# Stepwise mutation of a nanobody against a ParE-like toxin

The target was a type II bacterial toxin-antitoxin system ParE-like toxin domain-containing protein from Candidatus Kuenenbacteria.

Target sequence: MYEIKFRKSVKKDFKRLDSGAREMIVGEILPALSLNPRQGEKFRTKKISLWKFGFSFNGVEYRIIYDIYEQELVILVIMIGSRENFYRKLNLRLR

Starting nanobody (VHH), numbered sequentially along the chain: EVQLVESGGGVVQPGGSLRLSCAASGFTISRYVMYWYRQAAGIERELIASIAADGLPFYVDSVKGRFTISRDNSENTMYLQMNSLRAEDTGLYYCAARKRRESLRDSGSGIDYWGQGTLVTVSS

Structure prediction before any mutation:
Amino acid sequence: MYEIKFRKSVKKDFKRLDSGAREMIVGEILPALSLNPRQGEKFRTKKISLWKFGFSFNGVEYRIIYDIYEQELVILVIMIGSRENFYRKLNLRLR
Amino acid sequence: EVQLVESGGGVVQPGGSLRLSCAASGFTISRYVMYWYRQAAGIERELIASIAADGLPFYVDSVKGRFTISRDNSENTMYLQMNSLRAEDTGLYYCAARKRRESLRDSGSGIDYWGQGTLVTVSS
């Protein structure tokens, strides 16, 4: 079982989320990723490979971007947000 | 009629312990994600812990290692064991329930049921 950790910038992501989406993330999504982080989709940015997991709440699609540290058994959540302009926002976060 | 009823709140000294209960009636918690929230005076209600339908917990950093969430589906009750209590833990504690989705890919919905709260006071 992987330990979930968050980048400091994710605090703002949580505050901007609809409260229902936040509840779903902590009550279902993150527990599921803690058991099996590879059920997300691996993808490559210009600099690094990361993982994404998509879900929907009340017709809005959201994504969680995270990295997996296999030796430490840690998942580091890097960004959470709605799908709109997500990759542009992610590129800014990764700079 | 669906109800979630919290109990076990009270006054305790810093470093003390309390165990909260959330008893459900009108539905069975077995297919629900259960949540604990707390609300300090003048502040928005904040999520502090959740427990998935299969029993996997999540905790916010401020309570991790001190609080333990658990569920007993046969008693239709969720619990919060609170240890090493601090003054900042003072507040009204609510439980909440949301029906689990069949698949993580299915569209989610919000909280179905809320409790009325139980008061925890940690005073020196």

All structures and outcomes described here were computational predictions, and none was measured experimentally.

1. F58A in the binder's CDR2: a far worse predicted binder than the starting design. F58 had packed against target F6 and V26, and with alanine the complex could not be modelled reliably. The ring probably covered a hydrophobic patch that a methyl group could not reach. F58 was retained.

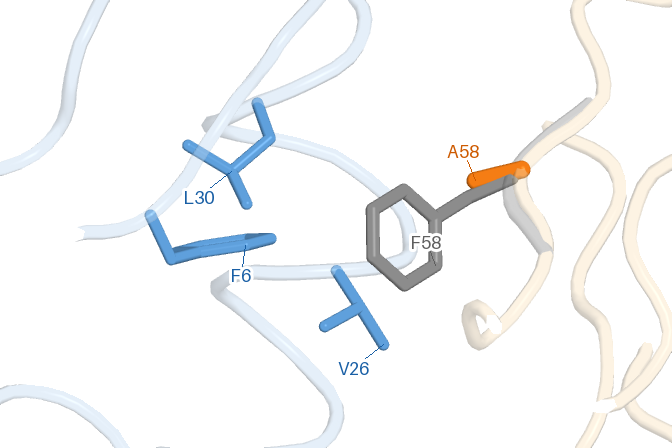
F58A laid onto the earlier design's pose near target F6, V26 and L30, with the old side chain gray, the new one orange and target residues blue. In every panel, a dashed line is a polar contact in that particular model; the text follows the consensus of the predictions, so the two can differ.

2. The I111R variant, in CDR3, was dropped, as it was predicted to bind far worse than the best design so far. I111 had rested against target E23, whereas the variant had no dependable placement. Although arginine can pair with glutamate, this site appeared to suit a compact, nonpolar side chain better.

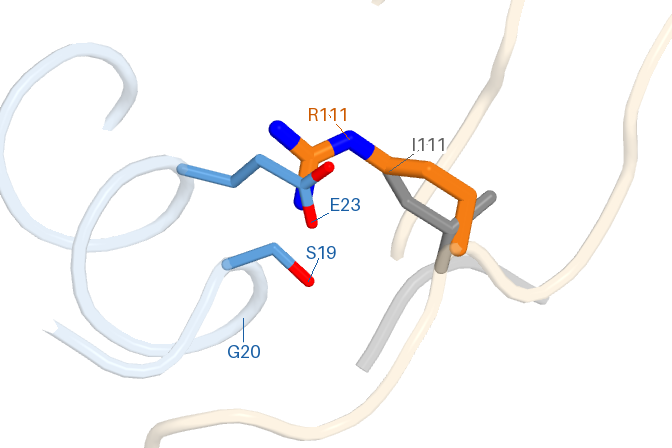
I111R laid onto the earlier design's pose, with target S19, G20 and E23.

3. If tested, D106S in CDR3 was expected to come out about level with the best design so far. Aspartate and serine both only grazed target S56, suggesting that the negative charge contributed little. The mutation was not carried forward.

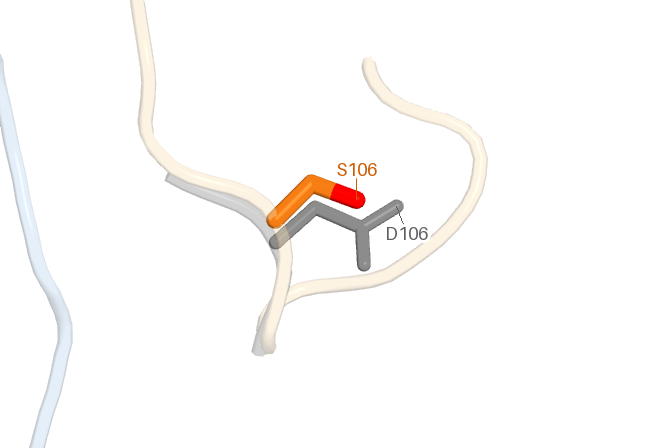
D106S, with no target residue near enough to be drawn.

4. L56I, placed in CDR2 of the best design so far, seemed strongly favorable to predicted binding and was carried forward. Leucine had packed against P31 and L35 in a helical part of the target. Isoleucine kept both contacts and also reached target M1. Since the two side chains match in size, the gain probably came from shape, with branching nearer the backbone fitting this nonpolar surface better.

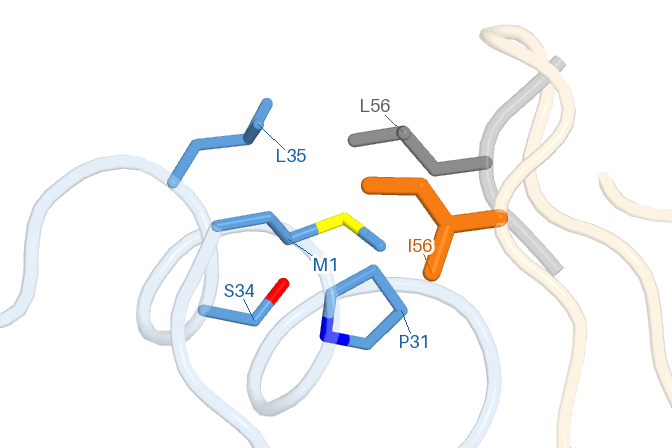
L56I with target M1, P31, S34 and L35.

5. V33Y in CDR1: a far worse binder in the prediction, and not kept. Valine had lain against target G27 and E28, and tyrosine left the binding arrangement uncertain. Glycine lets a partner approach a helix closely, so there was probably too little room for an aromatic ring.

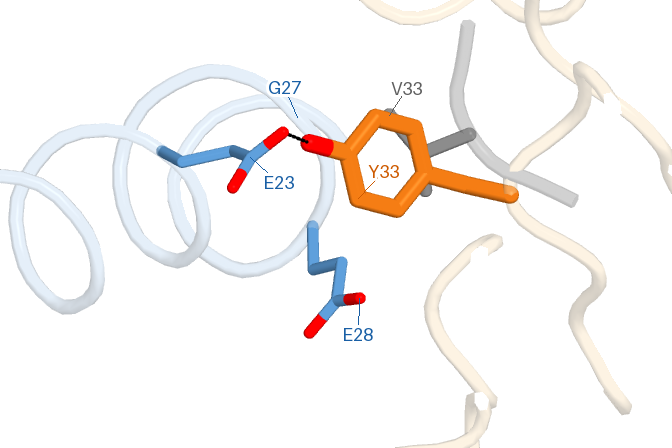
V33Y with target E23, G27 and E28.

6. The R101S variant, in CDR3, was kept alongside L56I, as it was predicted to bind better. Arginine had packed against target M24 and formed a salt bridge with target E28. Serine gave up both, but preserved a backbone hydrogen bond to E28 and added one from its hydroxyl. Elsewhere, binder L47 gained packing against target V26, and binder S50 and R105 gained hydrogen bonds to the backbone of target V26 and G54, respectively. Binder S107 and G108 lost hydrogen bonds to target S56. The shorter side chain may have let the interface settle into a better overall fit.

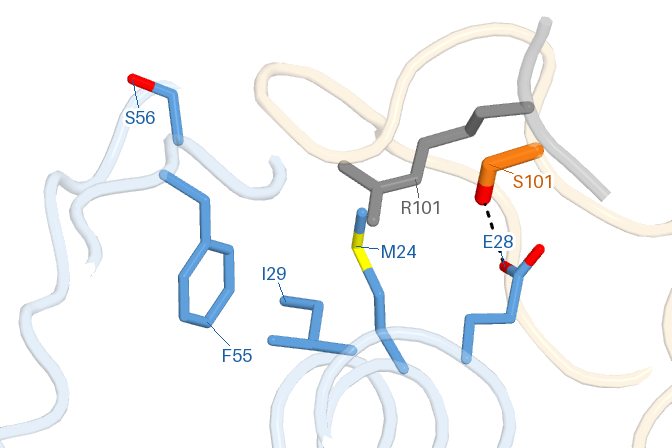
R101S with target M24, E28, I29, F55 and S56.

7. If tested, S103I in CDR3 was expected to fall far behind the best design so far, and it was discarded. Serine had only brushed target M24, and isoleucine made no consistent contact. The binder shifted, losing the contacts of L47 and S50 with target V26 and of S107 with target F57. A branched, nonpolar residue may have altered the loop's shape.

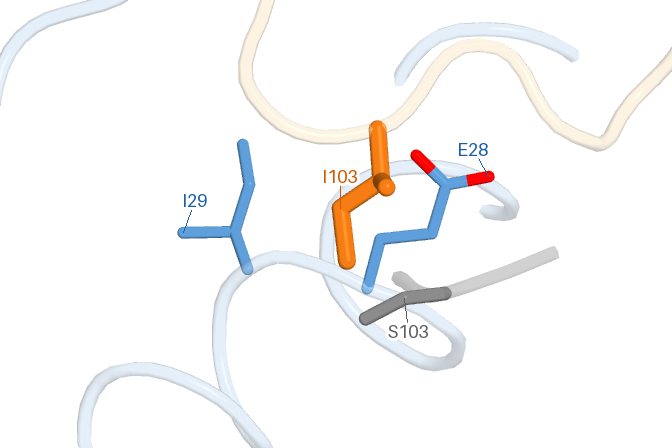
S103I with target E28 and I29, the old binder laid onto the new pose.

8. S107A, placed in CDR3 of the best design so far, seemed inconsequential for predicted binding and was not adopted. Like serine, alanine packed against target M24 and F57 and bonded backbone to backbone with target S56, although the corresponding bond to target N58 disappeared. Binder S101 gained packing against M24, while binder L47 left target V26. The hydroxyl therefore appeared dispensable.

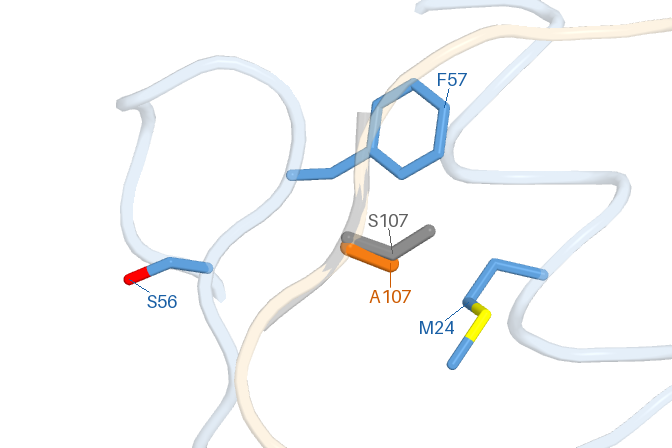
S107A with target M24, S56 and F57.

9. L104P in CDR3: a far worse predicted binder, so leucine stayed. L104 had packed against target E28, I29 and F53, whereas proline only skimmed target M24, I29, F53 and F55. Proline has a shorter reach and restricts the backbone, and either property could have kept the loop from seating on this largely hydrophobic surface.

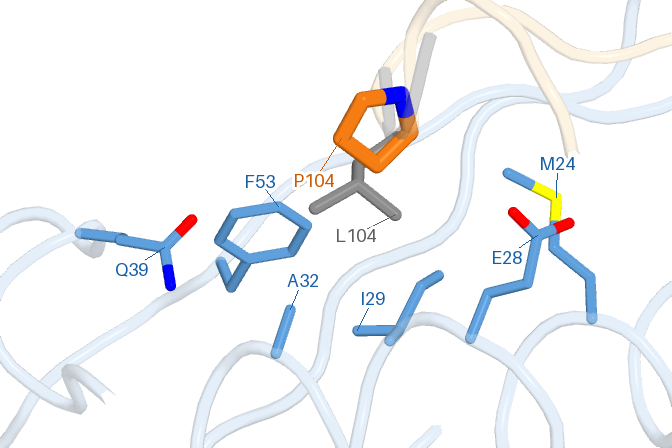
L104P with target M24, E28, I29, A32, Q39 and F53.

10. The S103E variant was dropped, with far worse computed binding. Serine's light contact with target M24 gave way to a complex that could not be placed with confidence. So slight a contact did not explain the loss, although the loop may have been unable to accommodate a longer, charged side chain.

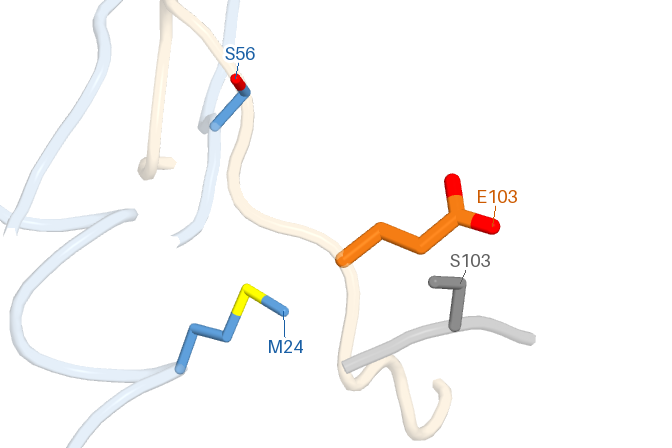
S103E laid onto the earlier design's pose, with target M24 and S56.

11. If tested, G108K in CDR3 was expected to finish roughly level with the best design so far. Glycine and lysine each made only marginal contact with target F57 and N58, so the added side chain probably extended into solvent. Glycine was retained.

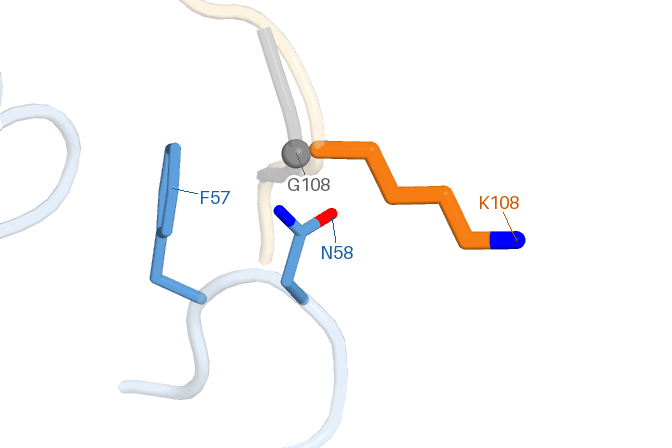
G108K with target F57 and N58.

12. D106R, placed in the best design so far, seemed to matter little for predicted binding and was not kept. Aspartate had grazed target S56, and arginine grazed both S56 and target M24. Together with D106S, this suggested that the position was largely indifferent to charge.

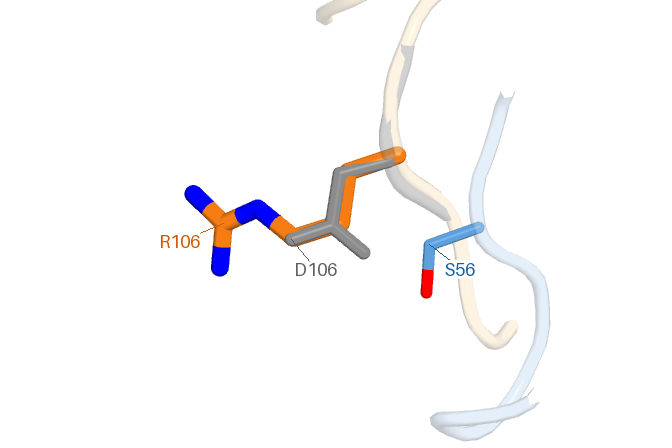
D106R with target S56.

13. L104I: essentially no change in predicted binding, and leucine remained. Isoleucine preserved the packing against target E28 and F53 but not against target I29. Set beside the proline result, this suggested that an extended aliphatic side chain on an unconstrained backbone mattered more than the exact branching.

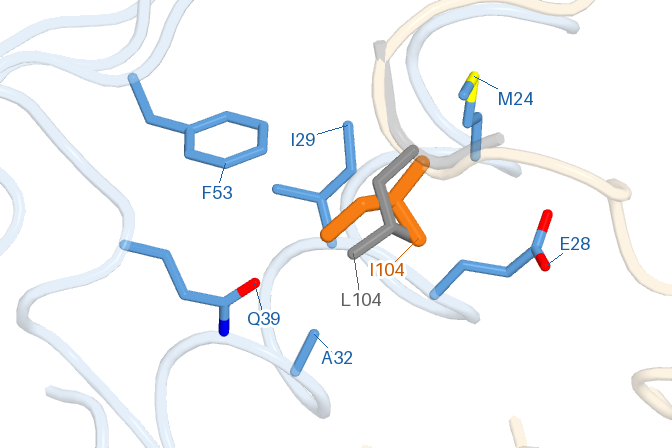
L104I with target M24, E28, I29, A32, Q39 and F53.

14. The G110M variant, in CDR3, was dropped because it was modelled as binding far worse. Glycine had lightly touched target E23 and F57, while methionine found no stable partner. The binder moved, and its L47 lost contact with target V26. The loop may have depended on glycine's small size or backbone freedom.

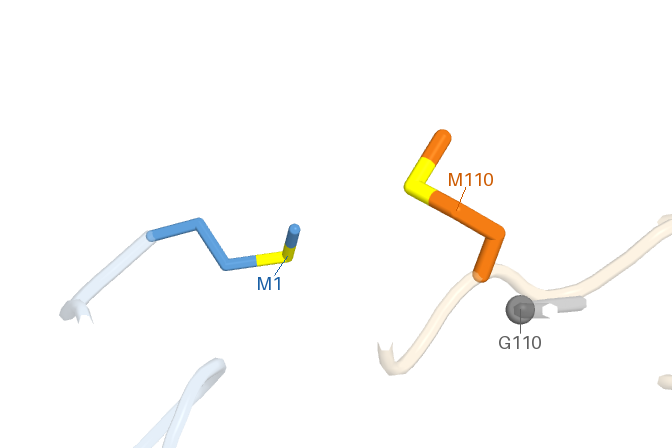
G110M with target M1, the old binder laid onto the new pose.

15. If tested, S103N was expected to come out about even with the best design so far, and it was not adopted. Asparagine brushed target M24 as serine had, and binder L104 lost its packing against target F53 at no evident cost. Unlike isoleucine or glutamate, a small, neutral, polar residue appeared able to stand in for serine.

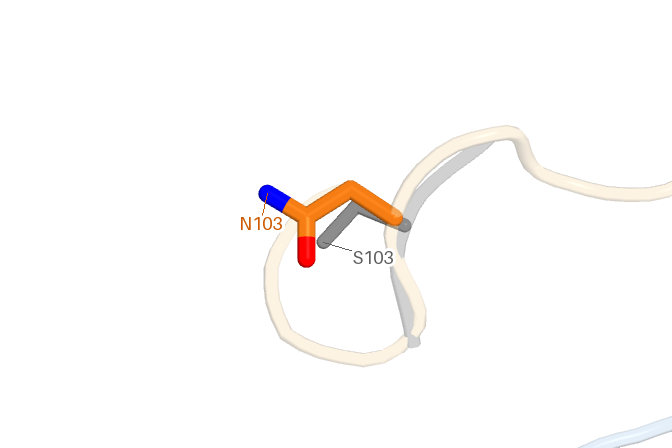
S103N, with no target residue near enough to be drawn.

16. S103G, placed in the best design so far, seemed strongly unfavorable to predicted binding and was rejected. The faint contact with target M24 was no longer maintained, while binder L104 gained packing against target A32. These changes did not account for the result. Nor could bulk alone explain this position: serine and asparagine may both have supported the loop through hydrogen bonding, whereas glycine may have loosened it.

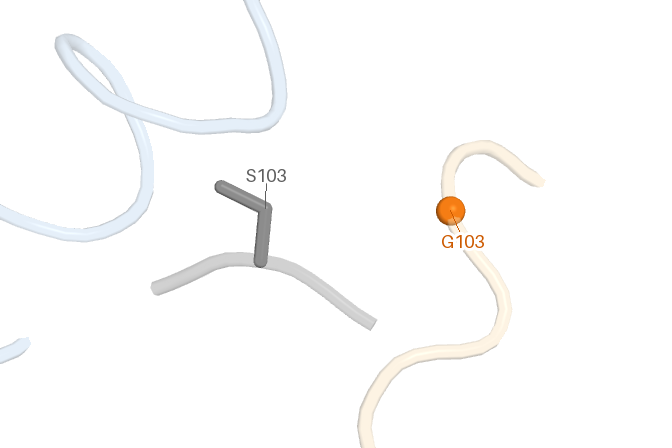
S103G, the old binder laid onto the new pose, with no target residue near enough to be drawn.

17. S107M: a far worse predicted binder, and not kept. Methionine retained serine's packing against target M24 and its backbone bonds with target S56 and N58, but no longer packed against target F57. Binder L47 also left target V26, though that had happened without penalty in S107A. Since alanine was tolerated, the space by M24 and F57 probably suited only a small residue.

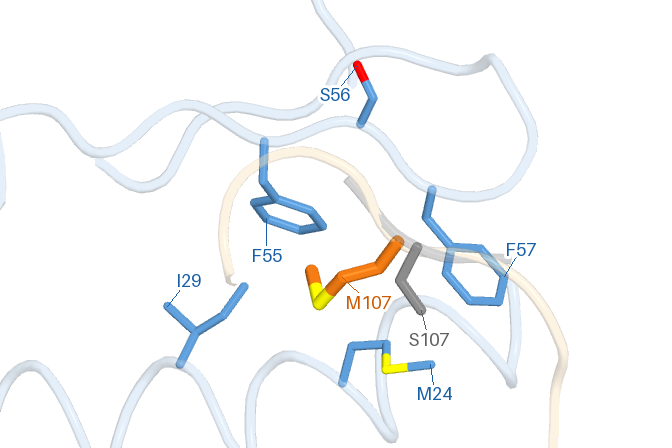
S107M with target M24, I29, F55, S56 and F57.

18. The S50L variant, in CDR2, was dropped, its predicted binding being far worse. Serine had hydrogen-bonded to the backbone of target V26, and leucine yielded no trustworthy model of the complex. Leucine's side chain cannot form that bond and probably also crowded the target helix.

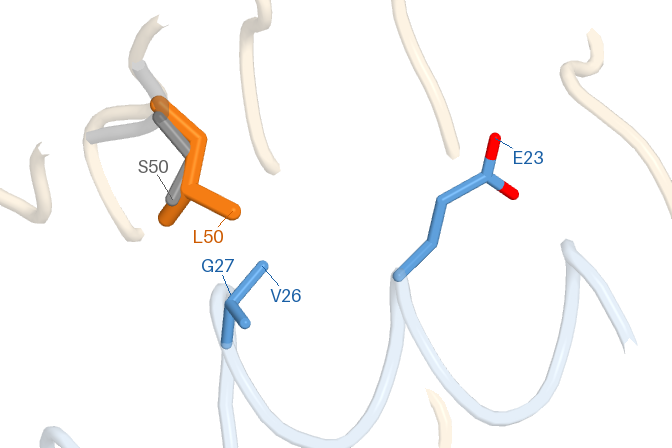
S50L laid onto the earlier design's pose, with target E23, V26 and G27.

19. If tested, Y35L in CDR1 was expected to trail the best design so far by a wide margin, and it was discarded. Tyrosine had packed against target E23 and G27 and hydrogen-bonded to the E23 backbone. Leucine instead met target E28 in a shifted complex, where binder L47 and S50 lost target V26 and binder I56 lost target M1. The ring and its hydroxyl probably helped to align the binder along the helix.

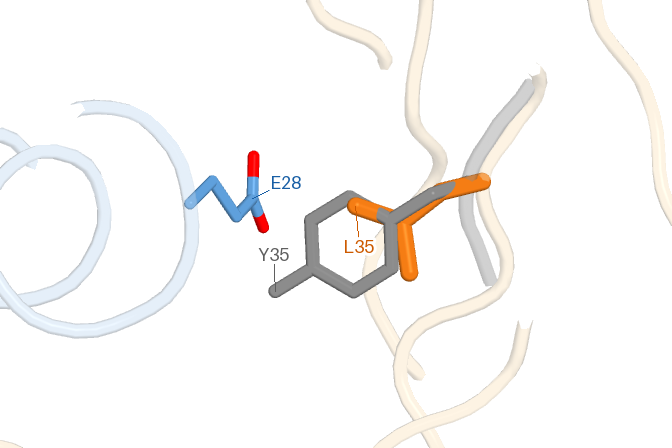
Y35L with target E28, the old binder laid onto the new pose.

The best design overall carried L56I and R101S. It was predicted to bind far better than the starting design, and its interface was modelled with confidence.

Final sequence: EVQLVESGGGVVQPGGSLRLSCAASGFTISRYVMYWYRQAAGIERELIASIAADGIPFYVDSVKGRFTISRDNSENTMYLQMNSLRAEDTGLYYCAARKRSESLRDSGSGIDYWGQGTLVTVSS

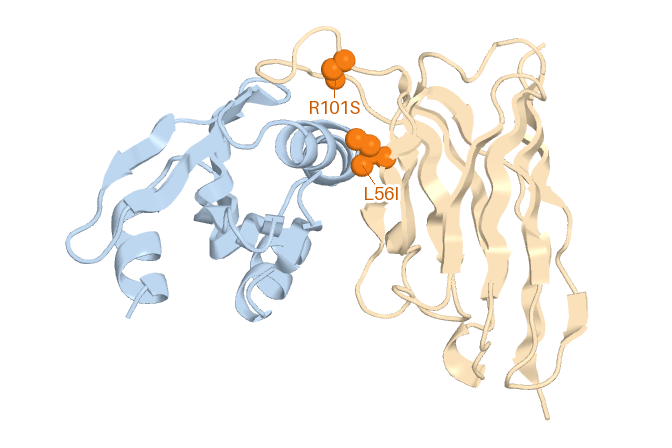
The final complex, with the target pale blue, the binder pale orange and the side chains changed by L56I and R101S as orange spheres.

The predictions favored a binder that fitted closely against the target's helical surface around E23 to E28. There, they preferred a compact V33, an aromatic, hydrogen-bonding Y35, a nonpolar I111 and small hydroxyl-bearing residues at binder positions 50 and 101. Binder Y37 hydrogen-bonded to target E23 and binder R98 formed a salt bridge with target E28, although neither was varied. The target's hydrophobic patches favored an aromatic binder residue at 58 against F6 and V26, isoleucine at 56 against M1, P31 and L35, and leucine or isoleucine at 104 near F53.

In the rest of CDR3, which bonded to the target backbone around G54 to N58 through R105 and S107, the predictions favored serine or asparagine at 103, serine or alanine at 107 and glycine at 110. Binder positions 106 and 108 tolerated changes in charge without benefit. The changes they argued against were added bulk at 33, 50, 107 or 110, loss of the rings at 35 or 58, proline at 104, arginine at 111, and isoleucine, glutamate or glycine at 103.